Minibinder substitutions against a KTSC domain-containing protein

The target is a KTSC domain-containing protein from Saprospiraceae.

Target sequence: MRLLGTVPHQNALISVFKSNNKISIKIEVGPFEQHYKFLETEHLYDFESVKRFIDEEFISHSYAVFDQMNLKYQSICEQL

Starting binder sequence: SDERIKRLFRRVIEVSQPLYDLFAAMGPDPMWTLSFPKLDLSFSMFRRRDGDRPLVVFRLTVGDRIWELTRAEDGSSRFARVQ

Computed backbone of the complex, before any changes:
Amino acid sequence: MRLLGTVPHQNALISVFKSNNKISIKIEVGPFEQHYKFLETEHLYDFESVKRFIDEEFISHSYAVFDQMNLKYQSICEQL
Amino acid sequence: SDERIKRLFRRVIEVSQPLYDLFAAMGPDPMWTLSFPKLDLSFSMFRRRDGDRPLVVFRLTVGDRIWELTRAEDGSSRFARVQ
């Protein structure tokens, strides 16, 4: 797996990787991670094309997921 | 405890649905995972085929326990502990 580049964004570190014909996007905020994996296409195949896809709407939805996990992780711990 | 896990799982799915819709436009065979490594906890979303029947799978893993929600094109769904 090869790192294509990173995109710093506020409290998040966004990293883009490529392995064979798969693209991976990792978004890290505190103790939480999100990973997005997909087969490359003619439209999403390199760092610049993926960077354009990672717009404010995408990031906003990713933050909403992190917000829910941050609110609920204590409940998860109690259930274990 | 499975009922509390089920409620958490449903809430994460509700929040992630718009992201899934955007993600599904990226390309073939998409997979998304949200993890908290220190707790050995993850949520995953991916596609699966049951014969000719395409499904979308949401998987919650907590340690050695796994729950899945599978959703078919006709809107039907199943939620079950699978491990």

All structures and binding effects described here come from computation, and none has been measured.

Step 1. With p.Pro28Arg and p.Trp32Pro together, the binder is predicted to bind far worse. In the starting design, loop residue Pro28 makes a backbone hydrogen bond with target Leu39, while Trp32, in the first strand, hydrogen-bonds to target Gln34 and rests against Tyr36 and Val65. The variant cannot be placed reliably on the target, so its contacts cannot show which substitution is responsible. The starting design remains the current lead.

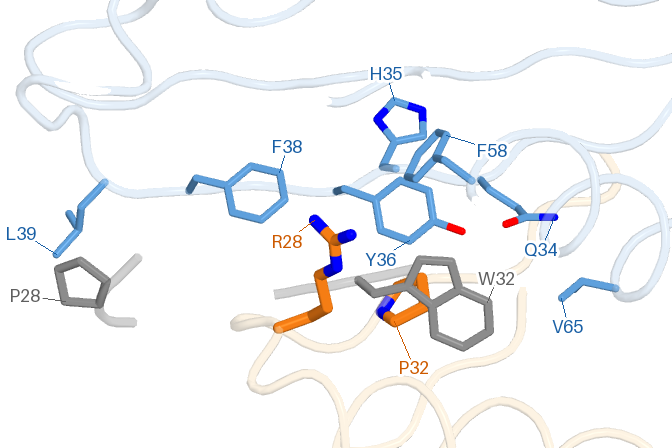
Substitutions p.Trp32Pro and p.Pro28Arg, with old side chains in gray, new ones in orange, and target residues including Gln34, Tyr36, Leu39 and Val65 in blue. Only one of the repeated predictions is pictured each time, with dashes for its possible hydrogen bonds; the text goes by what most predictions agree on, which may be fewer bonds.

Step 2. The substitution p.Arg4His leaves predicted binding about the same. Arg4, early in the binder's first helix, lies against target Gln79. Histidine keeps that contact and adds a hydrogen bond to it, but the bond brings no evident benefit, and Arg4 stays.

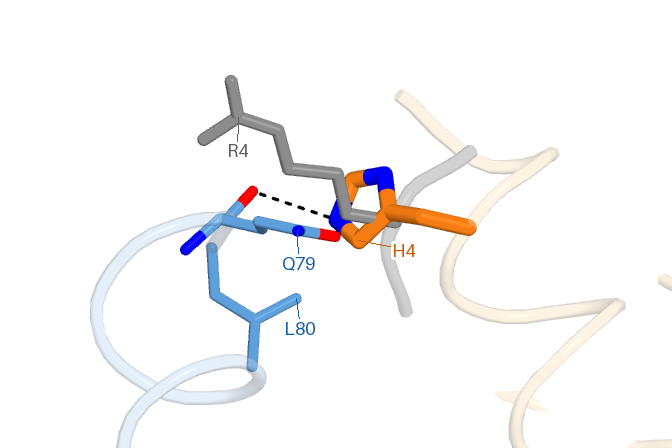
Substitution p.Arg4His beside target Gln79 and Leu80.

Step 3. The pair p.Asp21Pro and p.Pro30Ala gives a design predicted to bind far better, which becomes the current lead. Binder position 21, in the first helix, has no consistent target contact before or after, and loop position 30 only grazes target Lys37 and Phe38. Elsewhere, binder Pro37 gains contact with target Glu33, and binder Leu39 leaves target Cys77. These shifts do not explain so large a gain. Proline restricts the backbone, so an effect on the binder's shape is plausible, but neither substitution can be credited alone.

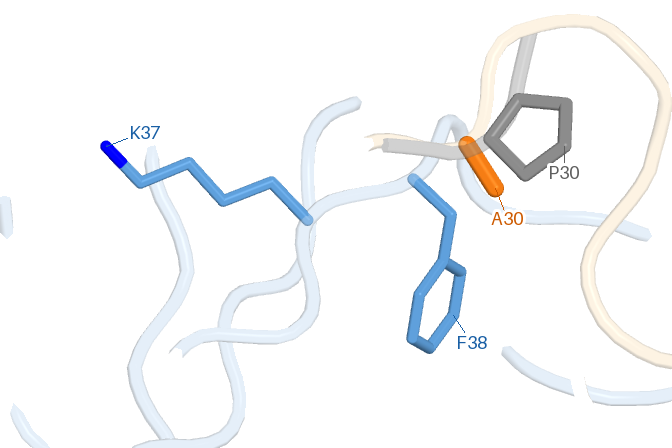
Substitution p.Pro30Ala near target Lys37 and Phe38.

Step 4. Predicted binding is essentially unchanged by p.Asp29Glu. This binder loop residue touches target Leu39 in both forms. Glutamate keeps the negative charge, and its extra length reaches no new partner, so the current lead retains Asp29.

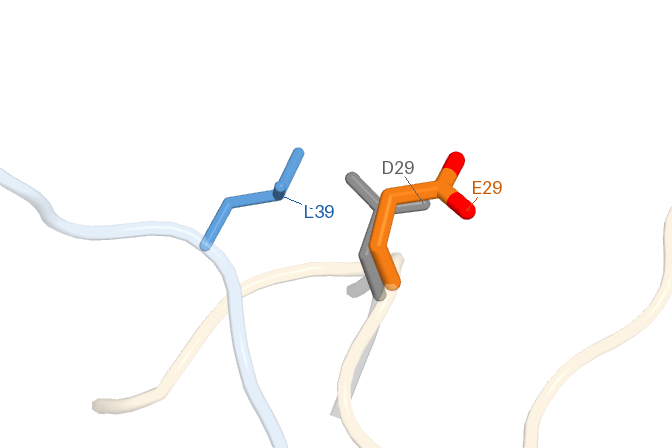
Substitution p.Asp29Glu next to target Leu39.

Step 5. With p.Val62Leu, the binder is predicted to bind better, and the substitution is kept. Both side chains reach from the binder's third strand to target Leu80, and the longer leucine may fit this hydrophobic contact more snugly. Other binder residues also adjust: Arg11 gains a hydrogen bond to target Ser75, Phe36 meets target Ile76, and Leu39 returns to target Cys77, while Val15 loses target Val65.

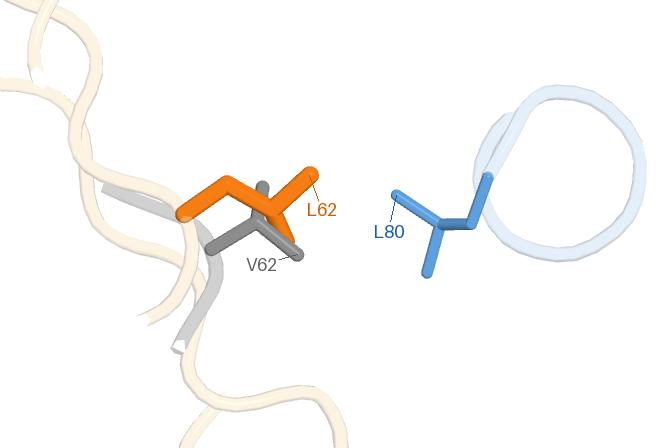
Substitution p.Val62Leu with target Leu80.

Step 6. A variant carrying p.Val12Trp and p.Met26Val is predicted to bind worse. In the binder's first helix, Val12 hardly reaches target Ile76, whereas tryptophan presses against Ile76 and Met69. At binder loop position 26, valine keeps target Phe38 but trades Tyr36 for Phe53. Tryptophan may be too bulky, or valine may suit the aromatic patch less well than flexible methionine. The effects cannot be separated, and both substitutions are dropped.

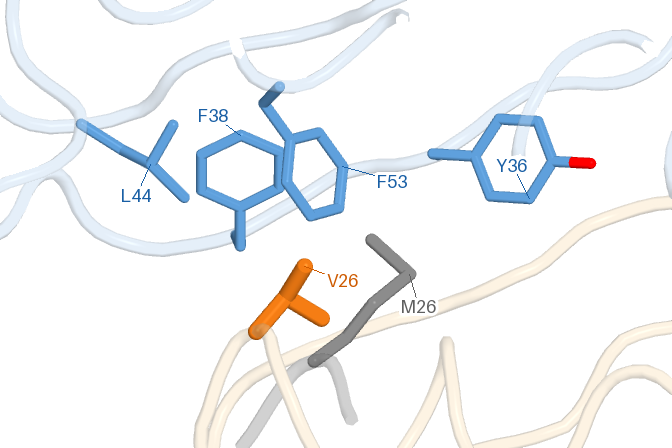
Substitution p.Met26Val among target Tyr36, Phe38, Leu44 and Phe53.

Step 7. The p.Pro21Thr variant is predicted to bind about as well as the current lead. Binder Pro21 by now touches target His61, whereas threonine has no lasting contact, and binder Met26 also loses target Tyr36. Neither contact appears essential, nor does proline itself in this background. Pro21 is carried forward.

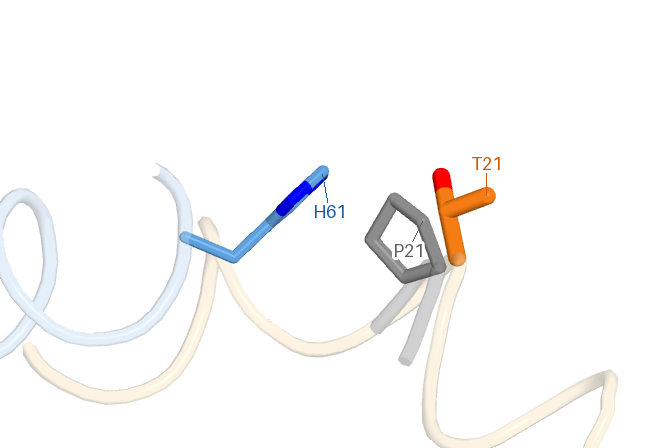
Substitution p.Pro21Thr near target His61.

Step 8. Combining p.Val15Pro and p.Trp32Pro makes little difference to predicted binding. Val15, in the binder's first helix, sits against target Gln68, Met69 and Lys72, and proline gives up those contacts. Binder Pro32 still meets target Tyr36 but loses Val65 and the hydrogen bond to Gln34, while binder Arg11 picks up target Gln79. The contacts do not explain this tolerance, since proline usually disturbs helices and strands. The result also cautions against blaming step 1 on p.Trp32Pro alone. Neither substitution is kept.

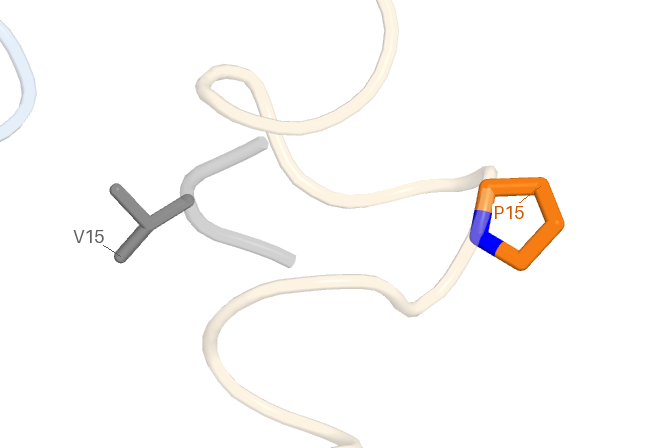
Substitution p.Val15Pro, with the old binder overlaid on the new pose and no target residue near enough to draw.

Step 9. The binder is predicted to bind worse with p.Val15Tyr. Tyrosine contacts target Gln68, Met69 and Lys72 just as valine does, but binder Arg11, a helical turn away, loses its hydrogen bond to target Ser75. The large, rigid ring may alter how the binder's helix sits on the target's. Val15 stays.

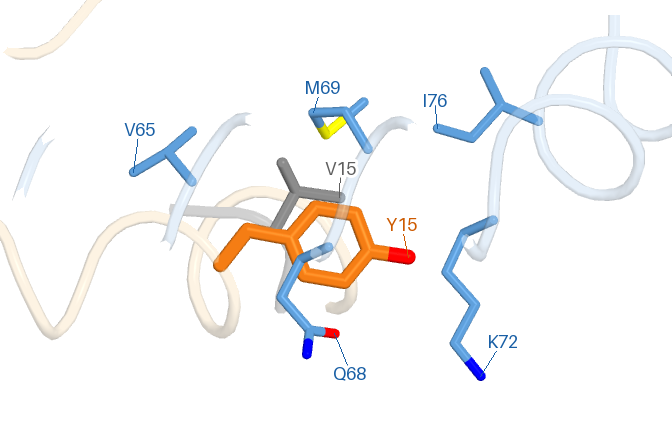
Substitution p.Val15Tyr with target Val65, Gln68, Met69, Lys72 and Ile76.

Step 10. Together, p.Leu8Phe and p.Leu39His make predicted binding far worse, and neither is retained. Leu8, in the binder's first helix, contacts target Ile76 and Leu80 and has a backbone hydrogen bond to Gln79; phenylalanine keeps only Ile76. Binder loop residue Leu39 nestles among target Tyr73, Cys77 and Leu80, whereas histidine keeps only Tyr73, adding a hydrogen bond to it. Among other shifts, binder Phe36 loses target Ile76. Poorer coverage of this hydrophobic patch is a likely cause, though each substitution's share is unknown.

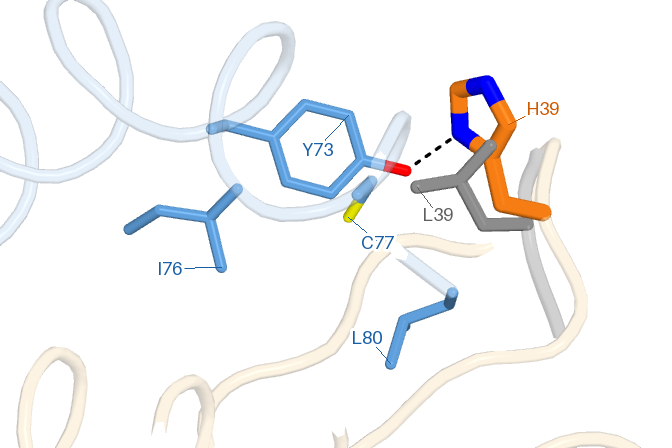
Substitution p.Leu39His among target Tyr73, Ile76, Cys77 and Leu80.

Step 11. On its own, p.Leu8Tyr yields a binder predicted to bind worse. Tyrosine keeps target Ile76 but exchanges Gln79 and Leu80 for Met69 and Lys72. Binder Pro18 and Trp32 gain contacts, while binder Arg11, Val15 and Leu22 lose target Ser75, Met69 and His61, respectively. Changes along so much of the helix suggest that a ring at position 8 displaces it, which would also fit step 10. Leu8 remains.

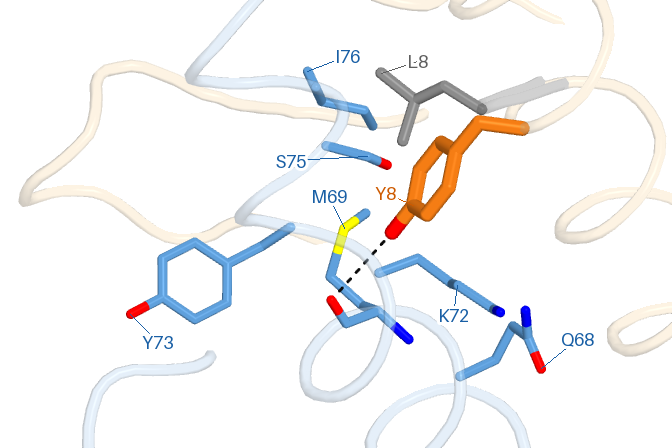
Substitution p.Leu8Tyr near target Met69, Lys72 and Ile76, with the old binder overlaid on the new pose.

Step 12. With p.Arg4Tyr and p.Pro37Ile, predicted binding holds level. Binder Tyr4 rests on target Gln79, which arginine only brushes in the current lead. In the loop after the binder's first strand, Ile37 keeps target Glu33 and adds packing and a backbone hydrogen bond with target Pro31. The bond from binder Arg11 to target Ser75 is lost. The new contacts bring no net advantage, so the current lead stands.

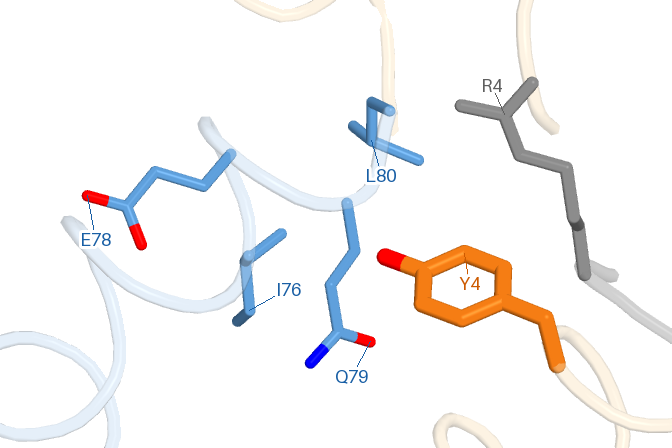
Substitution p.Arg4Tyr near target Ile76, Glu78, Gln79 and Leu80.

Step 13. The substitutions p.Arg7Glu and p.Val15Met produce no clear change in predicted binding. Position 7 in the binder's first helix scarcely reaches target Gln79 with either charge. Binder Met15 keeps valine's contacts with target Gln68, Met69 and Lys72, and binder Arg11 gains a hydrogen bond to target Gln79. Flexible methionine may adapt where tyrosine cannot. Neither substitution goes forward.

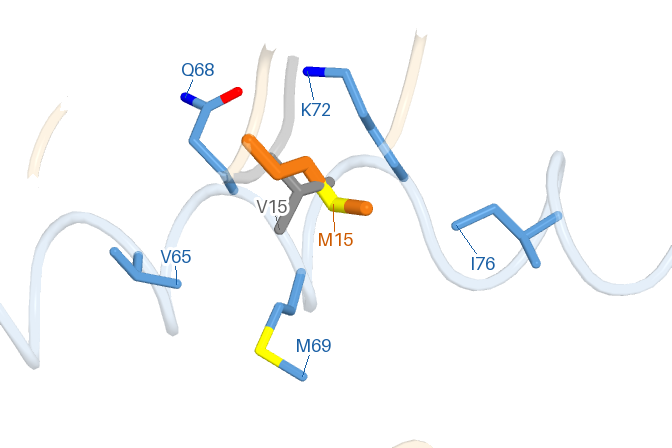
Substitution p.Val15Met beside target Gln68, Met69 and Lys72.

Step 14. The p.Arg11Ile variant is predicted to bind better and becomes the current lead. Arginine offers a hydrogen bond to target Ser75, whereas isoleucine fits against target Lys72, Ser75 and Ile76. It probably extends the hydrophobic face of the binder's helix, and removing a positive charge near target Lys72 may also help. Binder Arg7 now hydrogen-bonds to target Gln79 and binder Leu8 leans on the same residue, while binder Met26 loses target Tyr36.

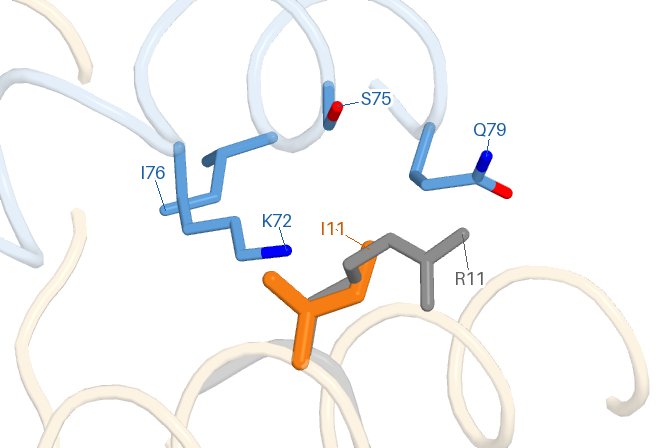
Substitution p.Arg11Ile with target Lys72, Ser75, Ile76 and Gln79.

Step 15. After p.Arg7Pro, the binder is predicted to bind much as before. Proline loses arginine's hydrogen bond to target Gln79 and makes only glancing contact, while binder Met26 regains target Tyr36. As in step 2, a hydrogen bond to this glutamine seems to matter little. Arg7 is retained.

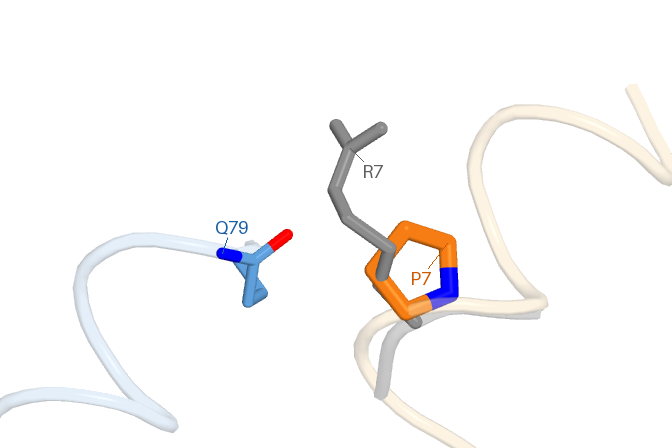
Substitution p.Arg7Pro near target Gln79.

Step 16. A design with p.Ile11Thr and p.Val15His is predicted to bind far worse. Binder Thr11 keeps target Lys72 but loses Ser75 and Ile76. Binder His15 hydrogen-bonds to target Gln68 but loses Met69 and Lys72, and other contacts shift along the helix. Both substitutions put polar groups on a largely hydrophobic face, which probably explains the loss, although their separate effects are unknown. The current lead is unchanged.

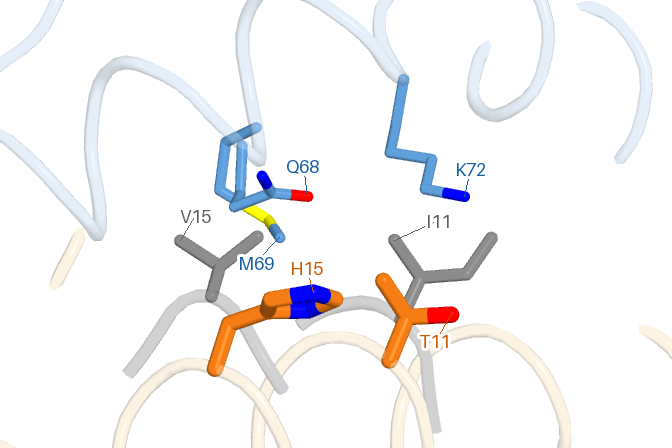
Substitutions p.Val15His and p.Ile11Thr with target Gln68, Met69 and Lys72, the old binder overlaid on the new pose.

Step 17. With p.Val12Leu and p.Trp32Phe, the binder is predicted to bind better, and both are kept. Binder Leu12 settles against target Ile76, which valine only skims. Binder Phe32 preserves the contact with target Tyr36 using a smaller ring, and binder Pro18 gains a backbone hydrogen bond to target His61. Leucine may supply reach without the bulk of the tryptophan in step 6, but neither substitution is tested alone.

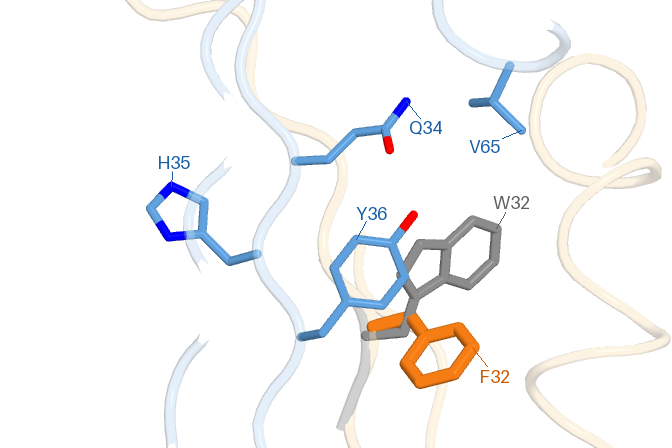
Substitution p.Trp32Phe with target Gln34, His35, Tyr36 and Val65.

The best design overall comes from step 17 and is predicted to bind far better than the start, with a confidently modelled interface. It carries p.Arg11Ile, p.Val12Leu, p.Asp21Pro, p.Pro30Ala, p.Trp32Phe and p.Val62Leu.

Final binder sequence: SDERIKRLFRILIEVSQPLYPLFAAMGPDAMFTLSFPKLDLSFSMFRRRDGDRPLVVFRLTLGDRIWELTRAEDGSSRFARVQ

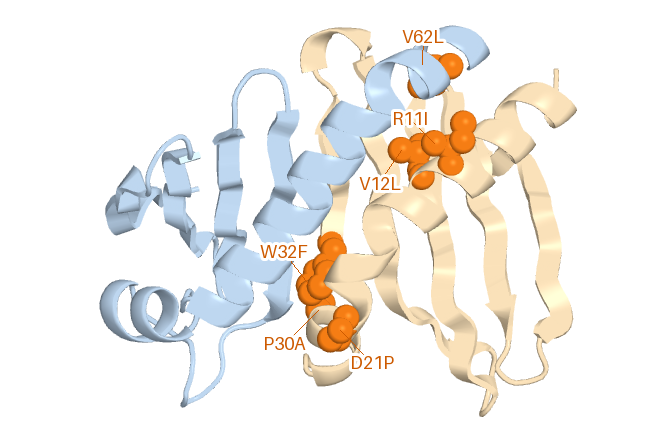
The whole final complex, with the target in pale blue, the binder in pale orange, and side chains that differ from the start as orange spheres.

The predictions favor a binder that pairs a strand with the target's sheet and covers the neighbouring helical surface with hydrophobic side chains. Binder Met31, Thr33 and Ser35 make backbone hydrogen bonds with target Lys37, His35 and Glu33. Between and beside them, binder Phe32 meets target Tyr36, and binder Leu34 and Phe36 cover target Val65, Met69, Tyr73 and Ile76.

On the binder's first helix, the predictions favor aliphatic residues of moderate size: Leu8, Ile11 and Leu12 around target Ile76, and valine or methionine at position 15 facing target Met69. Leucines at binder positions 39 and 62 cover the patch around target Leu80, while binder Met26 lies against target Phe38 and Phe53. Binder Pro21 and Ala30 jointly bring a large predicted gain that contacts do not explain, although threonine serves about as well at position 21.

The predictions argue against aromatic rings at binder positions 8 and 15. On the evidence of paired substitutions only, they also disfavor threonine at 11, histidine at 15 or 39, tryptophan at 12, valine at 26, and Arg28 combined with Pro32. Binder positions 4, 7 and 29 tolerate the substitutions tried. Added hydrogen bonds at the rim bring little predicted benefit, and designs that gain them at the expense of hydrophobic packing tend to fare worse.